The target was tRNA-specific adenosine deaminase from Eubacteriales.

Target sequence: MMNKEFFMREALKEALKSYSINEVPIGCVIVKDGEIIARAHNNREQNKDPLGHAELIAIKNAAKHLGGWRLVGCDMYVTLEPCIMCSGAIMDSRIENLYIGAIDDKRGCVASYLPILKDRMIPHNVNYEYIQTISPYIIKRFFRHLRRLKKESKNKI

Starting nanobody, numbered sequentially along the chain: QVQLQESGGGLVQAGGSLRLSCAASGSIDMIVRMGWYRQAPGKLRELVAAITRGGYTNYADSVKGRFTISRDNAKNTVYLQMNSLKAEDTAVYYCNAYILQGTKVNEYWGQGTQVTVSS

Backbone model:
Amino acid sequence: MMNKEFFMREALKEALKSYSINEVPIGCVIVKDGEIIARAHNNREQNKDPLGHAELIAIKNAAKHLGGWRLVGCDMYVTLEPCIMCSGAIMDSRIENLYIGAIDDKRGCVASYLPILKDRMIPHNVNYEYIQTISPYIIKRFFRHLRRLKKESKNKI
Amino acid sequence: QVQLQESGGGLVQAGGSLRLSCAASGSIDMIVRMGWYRQAPGKLRELVAAITRGGYTNYADSVKGRFTISRDNAKNTVYLQMNSLKAEDTAVYYCNAYILQGTKVNEYWGQGTQVTVSS
Repeated sequence: MMNKEFFMREALKEALKSYSINEVPIGCVIVKDGEIIARAHNNREQNKDPLGHAELIAIKNAAKHLGGWRLVGCDMYVTLEPCIMCSGAIMDSRIENLYIGAIDDKRGCVASYLPILKDRMIPHNVNYEYIQTISPYIIKRFFRHLRRLKKESKNKI
Repeated sequence: QVQLQESGGGLVQAGGSLRLSCAASGSIDMIVRMGWYRQAPGKLRELVAAITRGGYTNYADSVKGRFTISRDNAKNTVYLQMNSLKAEDTAVYYCNAYILQGTKVNEYWGQGTQVTVSS
């Protein structure tokens, strides 16, 4: 039977797709009744789309799959803590449980930089948990890779 | 079970400086965010400054340029350097931390330390 670890691994597979297209490696799956009903990965640079976040793409795909905007009974697995935009979308979509593979010190809005899901003045019913994963290492490797590419282009003959 | 131990409060003349410290101890996988709030009598508790594990900071407008928050990750300690203190800074200062324990991020508060700025 599939468990939280399995679904987070599926989100990590989506993150690696972003890595392969030189996007920040963030992946997301949405699960209902033990089945993955949507998957997505970051494609903001490729699509020149500021809304090209894995979470938003996955929410839209899950809504299309269900034939409605309310993602009741759905769980989201995402490899990096959602930003302010995606945290808002998660709250509005009626997602039941949010599972997060890594903390985002800079832009995380669940419990980190602007902890809006911890703020009692903002009503929502989203439960969230952190699942320790290799996502921080994948992200660190990605930025090291980008620095290397930038250095190589600067050192042209 | 996490304890936040504050120190460094006290009485100081206007224009003076104080340095607050807050050390976290107990069952800690990761300190996600630490910060300082303050509450003057009859007023709501307000954020003064916060810092994430990676060093990203937030400051209340009323303290920008005068207060500096920093942390020592090896000691699980946050510091608030308060310079150019004003009478309006008089309050109880509370340490706050968001701490990962297992799969949950839990919020903790210190007991508070009094800062009094005399004119």

All structures and binding effects here were computed, not measured.

The first step combined Gly54Ser and Asn58Asp in the binder's CDR2. The Gly54 backbone had hydrogen-bonded to target Asp105, and Asn58 to target Tyr113. As a result of the pair, predicted affinity decreased. The variant could not be placed reliably on the target. Crowding at position 54 or an added negative charge near Asp105 might have been responsible.

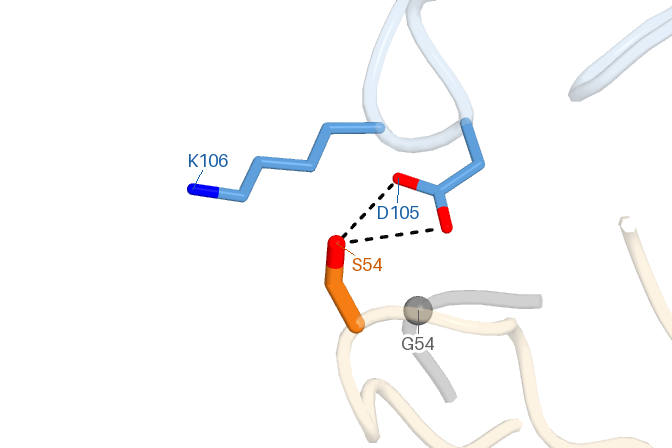
Gly54Ser near target Asp105 and Lys106, with the old residue gray, the new one orange and target residues blue. Dashes in these pictures mark polar contacts in a single prediction; the text follows the consensus of the predictions, so the two can differ.

Next came Arg33Trp in CDR1, where the arginine had hydrogen-bonded to the backbone of target Ser112 and rested against Pro115. Following this substitution, the binder was expected to bind far less tightly. No convincing complex emerged, probably because a rigid indole could not reproduce arginine's long, flexible reach to that backbone.

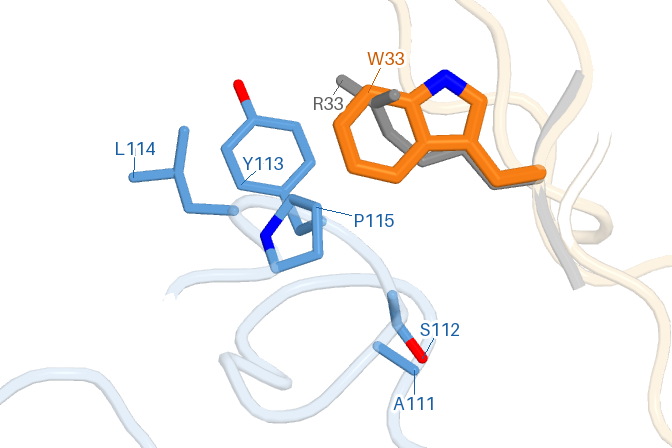
Arg33Trp, overlaid on the earlier pose, with target residues Ala111 through Pro115.

Gly102Gln altered a CDR3 residue that had made no lasting contact with the target. Predicted binding worsened. The glutamine only grazed target Tyr130, while binder Thr52 lost its packing against target Asp105. The contacts offered no clear explanation, although the loop may have needed glycine's flexibility.

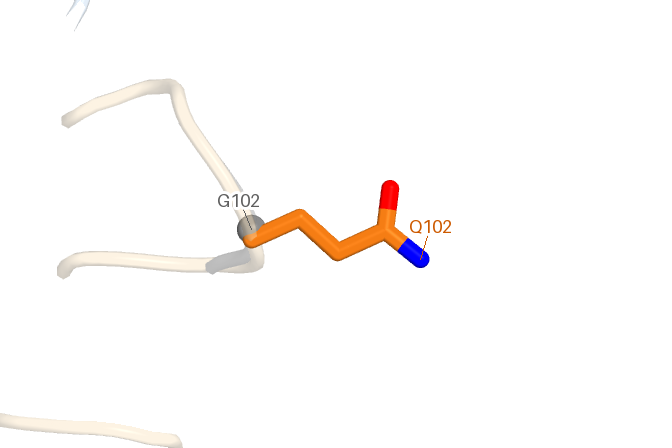
Gly102Gln, with no target residue close enough to draw.

The next step paired Val32Pro in CDR1 with Val105Ile in CDR3. Val32 had lain against target Ile103 and Ser112, while Val105 had touched Ala111 and Tyr130 and made a backbone hydrogen bond to Lys118. Judged against the incumbent, still the starting design, the pair improved predicted binding and was carried forward.

Pro32 now met target Ile103 and Ala111, and Ile105 added Tyr128, though the bond to Lys118 disappeared. Binder Arg33 and Thr52 also settled against target Ser112. A stiffer CDR1 and fuller hydrophobic packing were both plausible reasons, but their effects were not separated.

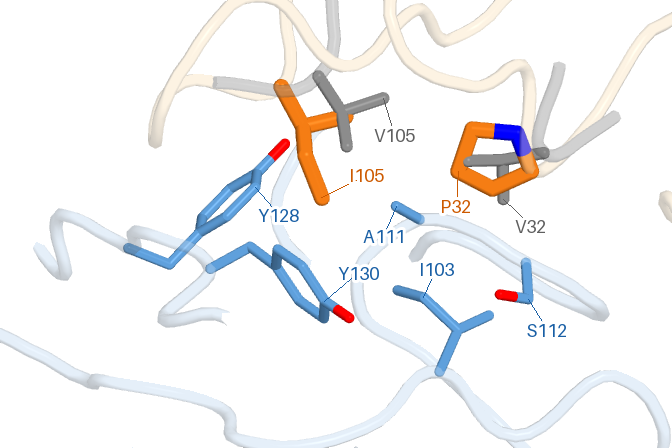
Val32Pro and Val105Ile with target Ile103, Ala111, Ser112, Tyr128 and Tyr130.

Pro32Val and Ile105Leu revisited those positions, which had been touching target Ile103 and Ala111, and Ala111, Tyr128 and Tyr130, respectively. As a result of these substitutions, computed affinity fell. Leu105 kept the same partners and Val32 even added Ser112, so the loss may have reflected loop rigidity or side-chain shape rather than missing contacts.

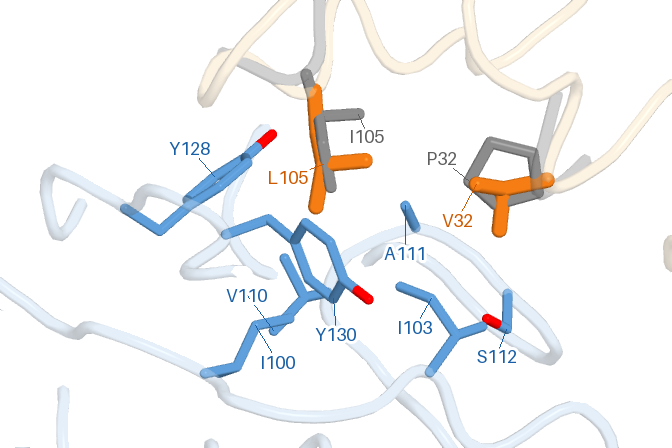
Pro32Val and Ile105Leu with target residues including Ile103, Ala111, Tyr128 and Tyr130.

Thr52Val and Gly54Asn followed in CDR2. Thr52 had nestled against target Asp105, Ser112 and Tyr113, with the Gly54 backbone bonded to Asp105. After these changes, the binder was predicted to hold the target much more weakly, and its position became uncertain. Valine removed a hydroxyl from polar surroundings, and asparagine added bulk to a probably tight turn. Either could have hurt.

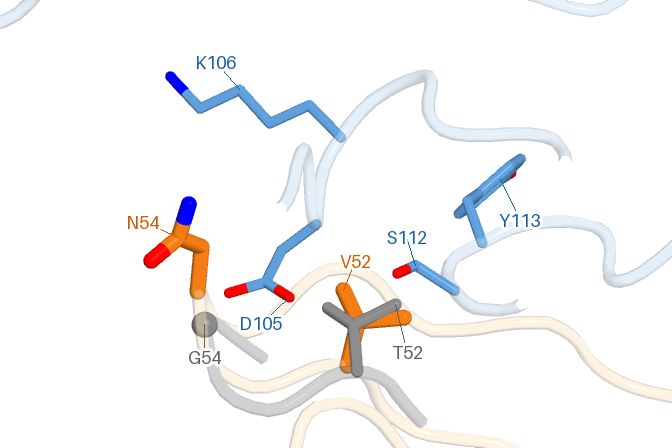
Thr52Val and Gly54Asn with target Asp105, Lys106, Ser112 and Tyr113.

In CDR3, Leu100Phe was tried with Ile105Gln. Both original residues had leaned on target Tyr130, and Ile105 also on Ala111 and Tyr128. Modelled binding worsened sharply, leaving no dependable pose. A polar amide likely suited this hydrophobic patch poorly, and the phenyl ring may have been too large.

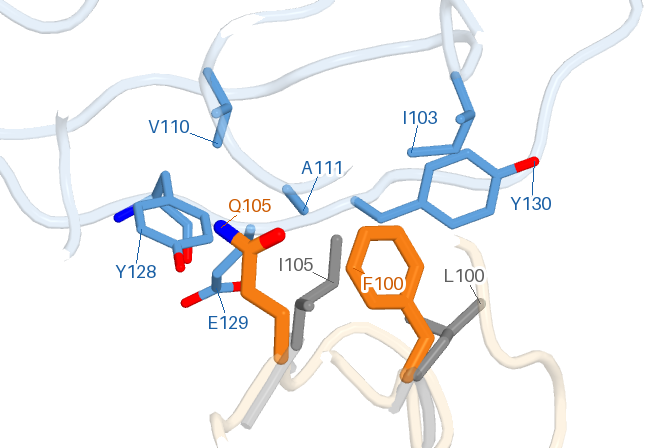
Leu100Phe and Ile105Gln, overlaid on the earlier pose, with target residues including Ala111, Tyr128 and Tyr130.

Thr57Asn changed a CDR2 residue that had only brushed target Tyr113. Against the incumbent, it made essentially no difference to predicted binding and was not kept. The asparagine was just as peripheral, which suggested that this side chain contributed little.

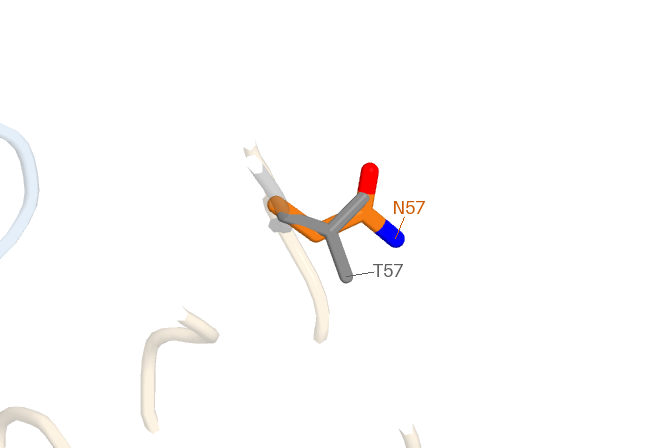
Thr57Asn, with no target residue near enough to show.

Arg53Glu in CDR2 came with Lys104Arg in CDR3. Arg53 had been in faint contact with target Asp105, and Lys104 had formed a salt bridge with Glu129. As a result of the pair, predicted affinity dropped steeply, and no trustworthy arrangement was found. Glutamate beside Asp105 could have been repulsive, while arginine retained lysine's charge but changed its geometry.

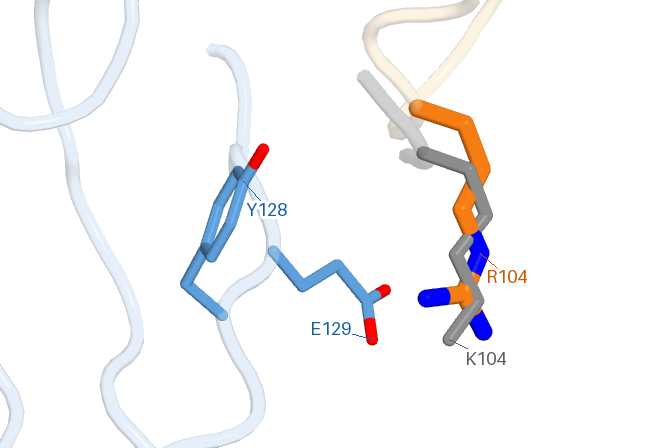
Lys104Arg with target Tyr128 and Glu129.

Another step combined Gly54Phe, at the backbone bond to target Asp105, with Tyr98Asp in CDR3, where the ring had covered target Ala111, Pro115 and Lys118. Following these substitutions, far weaker binding was expected. The model gave no settled complex. Phenylalanine may have crowded the turn, and aspartate would have put a charge against largely nonpolar surface.

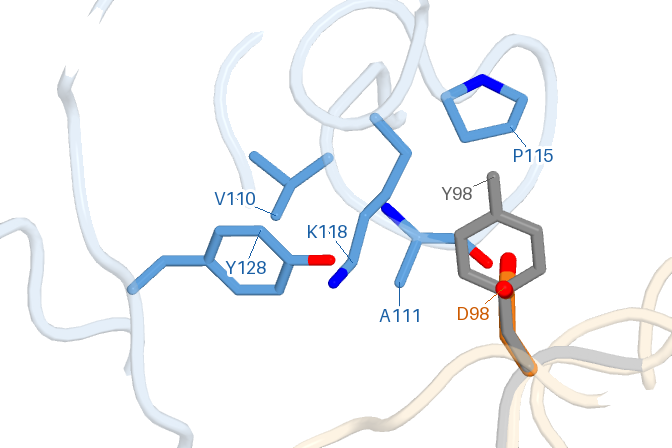
Tyr98Asp, overlaid on the earlier pose, with target residues including Ala111, Pro115 and Lys118.

Lys104His, on its own, replaced the binder's salt-bridge partner for target Glu129. Predicted binding became much worse. Histidine still lay against Glu129, but the salt bridge was gone, presumably because it is shorter and mostly neutral. This was the clearest evidence that the lysine mattered in this design.

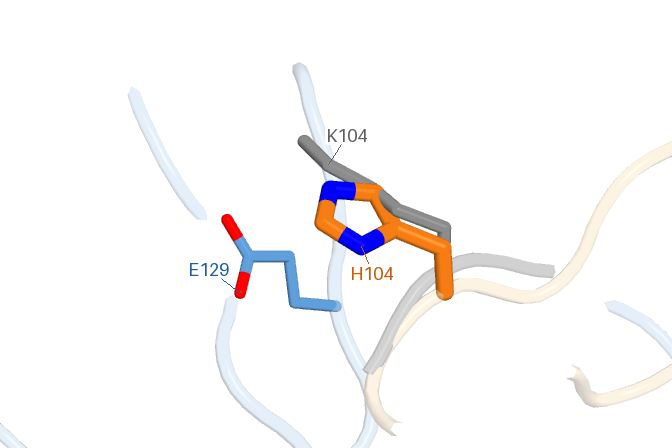
Lys104His with target Glu129.

Tyr98Arg was then paired with Ile105Val. Tyr98 had contacted target Ala111, Pro115 and Lys118, and Ile105 had contacted Ala111, Tyr128 and Tyr130. Compared with the incumbent, the pair greatly diminished computed binding, and the pose was unresolved. Valine had been tolerated in the starting design, so the likelier cause was arginine's positive charge next to target Lys118.

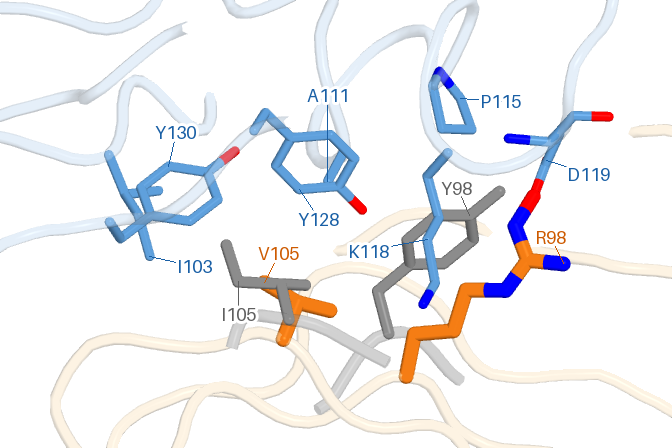
Tyr98Arg and Ile105Val with target residues including Ala111, Pro115, Lys118, Tyr128 and Tyr130.

Gly54Met and Tyr56His changed the CDR2 residues that had bonded to target Asp105 and stacked against Asp105, Lys106 and Tyr113, respectively. With both in place, predicted affinity decreased greatly, and the binder found no clear seat. Histidine offered a smaller ring, and position 54 again gained a side chain. Every Gly54 replacement had fared badly, though always alongside another substitution.

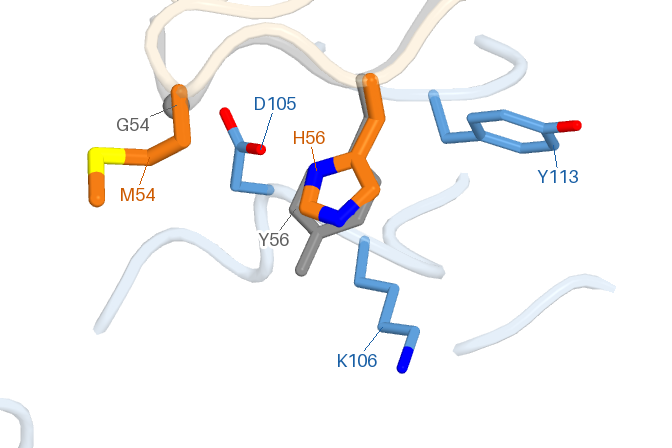
Gly54Met and Tyr56His with target Asp105, Lys106 and Tyr113.

Asn58Phe in CDR2 and Glu107Asp in CDR3 altered residues that, in the incumbent, only skimmed target Tyr113 and Lys118, respectively. Following the pair, the binder was predicted to bind less tightly.

Phe58 made no persistent contact, and Asp107 stayed marginal. Binder Tyr98 gained a hydrogen bond to target Asp119, and Ile105 reached Lys118. However, Pro32 lost target Ala111, and Thr52 lost Asp105 and Ser112. The binder seemed to have shifted toward its CDR3 contacts at the expense of the other loops.

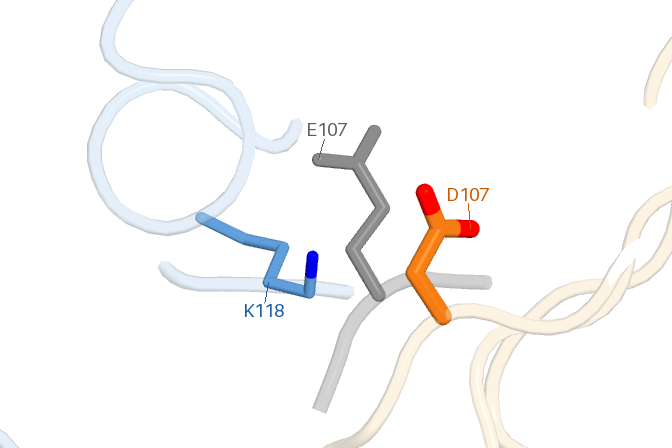
Glu107Asp with target Lys118.

Tyr56His returned with Tyr98Pro, removing the rings that had covered target Asp105, Lys106 and Tyr113 on one side and Ala111, Pro115 and Lys118 on the other. Computed binding deteriorated badly, with no credible docking. Both contact surfaces probably shrank, and proline may have distorted the strand entering CDR3.

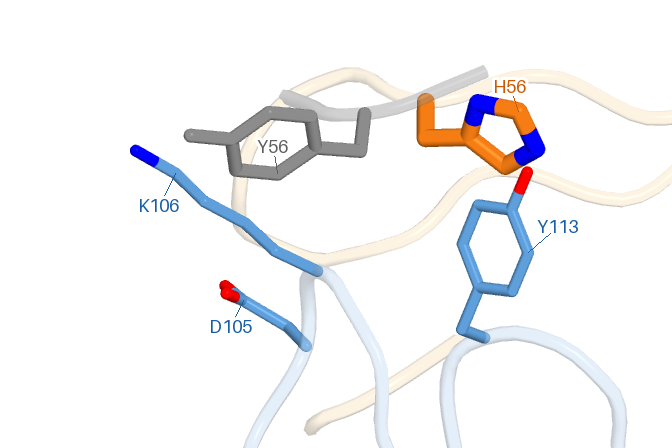
Tyr56His with target Asp105, Lys106 and Tyr113.

Tyr98Met, alone, replaced that same ring over target Ala111, Pro115 and Lys118. Judged against the incumbent, it conferred better predicted binding and was adopted. Met98 retained Ala111 and Lys118, and binder Met30 picked up target Tyr130. A flexible, uncharged side chain may have let the loops settle better, consistent with the poor showing of the variants carrying aspartate, arginine or proline here.

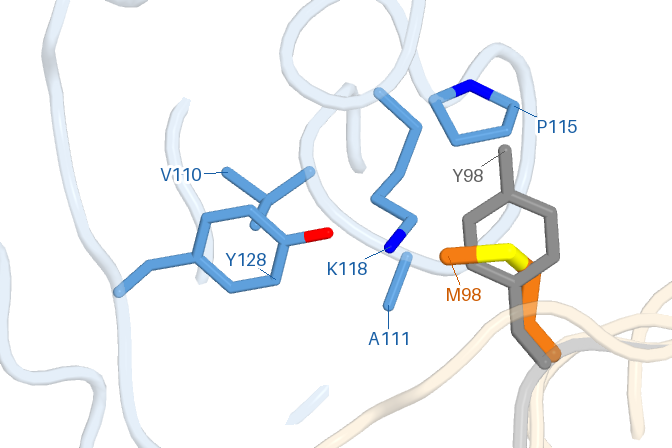
Tyr98Met with target Val110, Ala111, Pro115, Lys118 and Tyr128.

Leu100Tyr and Lys104Ile changed the CDR3 residues resting on target Tyr130 and salt-bridged to Glu129, respectively. As a result of these substitutions, predicted affinity fell heavily, and no stable placement emerged. Losing the charge could have been enough, given the Lys104His result, but this was also another unfavorable variant with a ring at position 100.

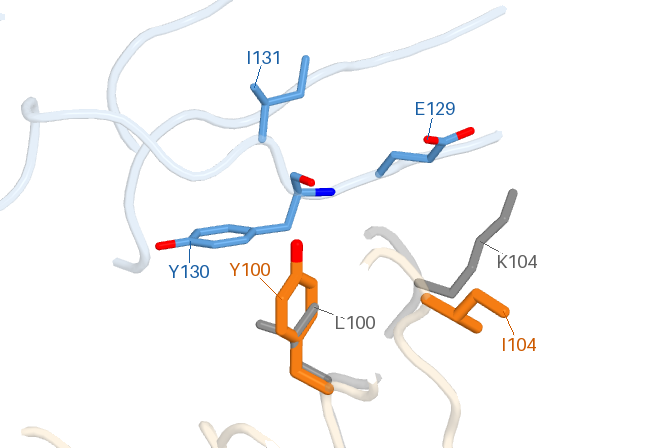
Leu100Tyr and Lys104Ile, overlaid on the earlier pose, with target Glu129, Tyr130 and Ile131.

Leu100Ile came with Asn106Gly, both in CDR3. Leu100 had touched target Tyr130, while Asn106 had no regular partner. Following the pair, the binder was expected to bind more tightly, and it became the incumbent.

Binder Ile100 bridged target Ile103 and Tyr130, and binder Ile105 gained packing against the target's Ile100, Tyr128 and Glu129. Gly106 remained out of contact. In exchange, Met30 left target Tyr130, Thr52 lost a hydrogen bond to the Asp105 backbone, and Lys104 stopped packing on Glu129. Isoleucine's branching or glycine's flexibility may have seated CDR3 more snugly, but neither was tested alone.

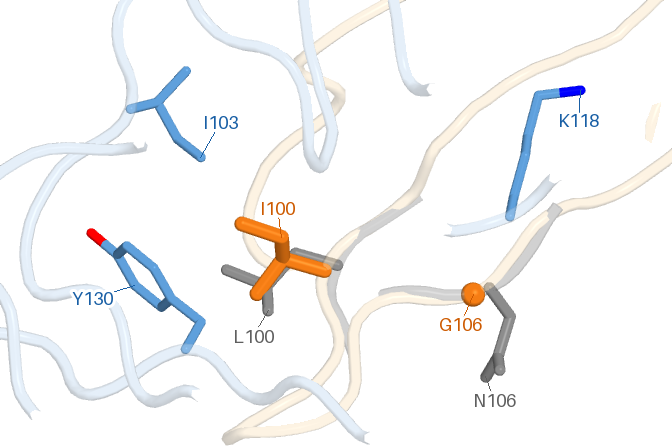
Leu100Ile and Asn106Gly with target Ile103, Lys118 and Tyr130.

That design was the best overall, carrying Val32Pro, Tyr98Met, Leu100Ile, Val105Ile and Asn106Gly. Its predicted binding was far better than the starting nanobody's, and its interface was modelled with confidence.

Final sequence: QVQLQESGGGLVQAGGSLRLSCAASGSIDMIPRMGWYRQAPGKLRELVAAITRGGYTNYADSVKGRFTISRDNAKNTVYLQMNSLKAEDTAVYYCNAMIIQGTKIGEYWGQGTQVTVSS

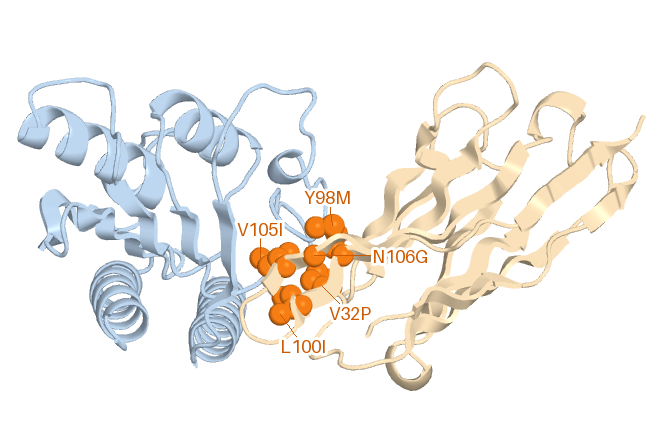
The whole final complex, with the target pale blue, the binder pale orange and side chains that differ from the start as orange spheres.

For this target, the predictions favored nonpolar, nonaromatic side chains across the surface formed by its Ile103, Ala111, Pro115, Tyr128 and Tyr130. On the binder, that meant Pro32, Met98, Ile100 and Ile105, although only methionine's benefit was isolated.

They also favored keeping the binder's polar anchors: Arg33 to the target's Ser112 backbone, the Arg53 and Gly54 backbones to Asp105, Asn58 to Tyr113, and the Thr103 backbone to Tyr130. Binder Thr52 and Tyr56 covered target Asp105 and Tyr113, and Glu107 ended up salt-bridged to target Lys118. Lys104 looked worth keeping, even though its bridge to Glu129 was not among the final contacts.

The predictions disfavored tryptophan at binder position 33, histidine at 104 and glutamine at 102. With less certainty, since these came in pairs, they also argued against any side chain at 54, acidic residues at 53 or 58, histidine at 56, charge or proline at 98, rings at 100 and a polar residue at 105.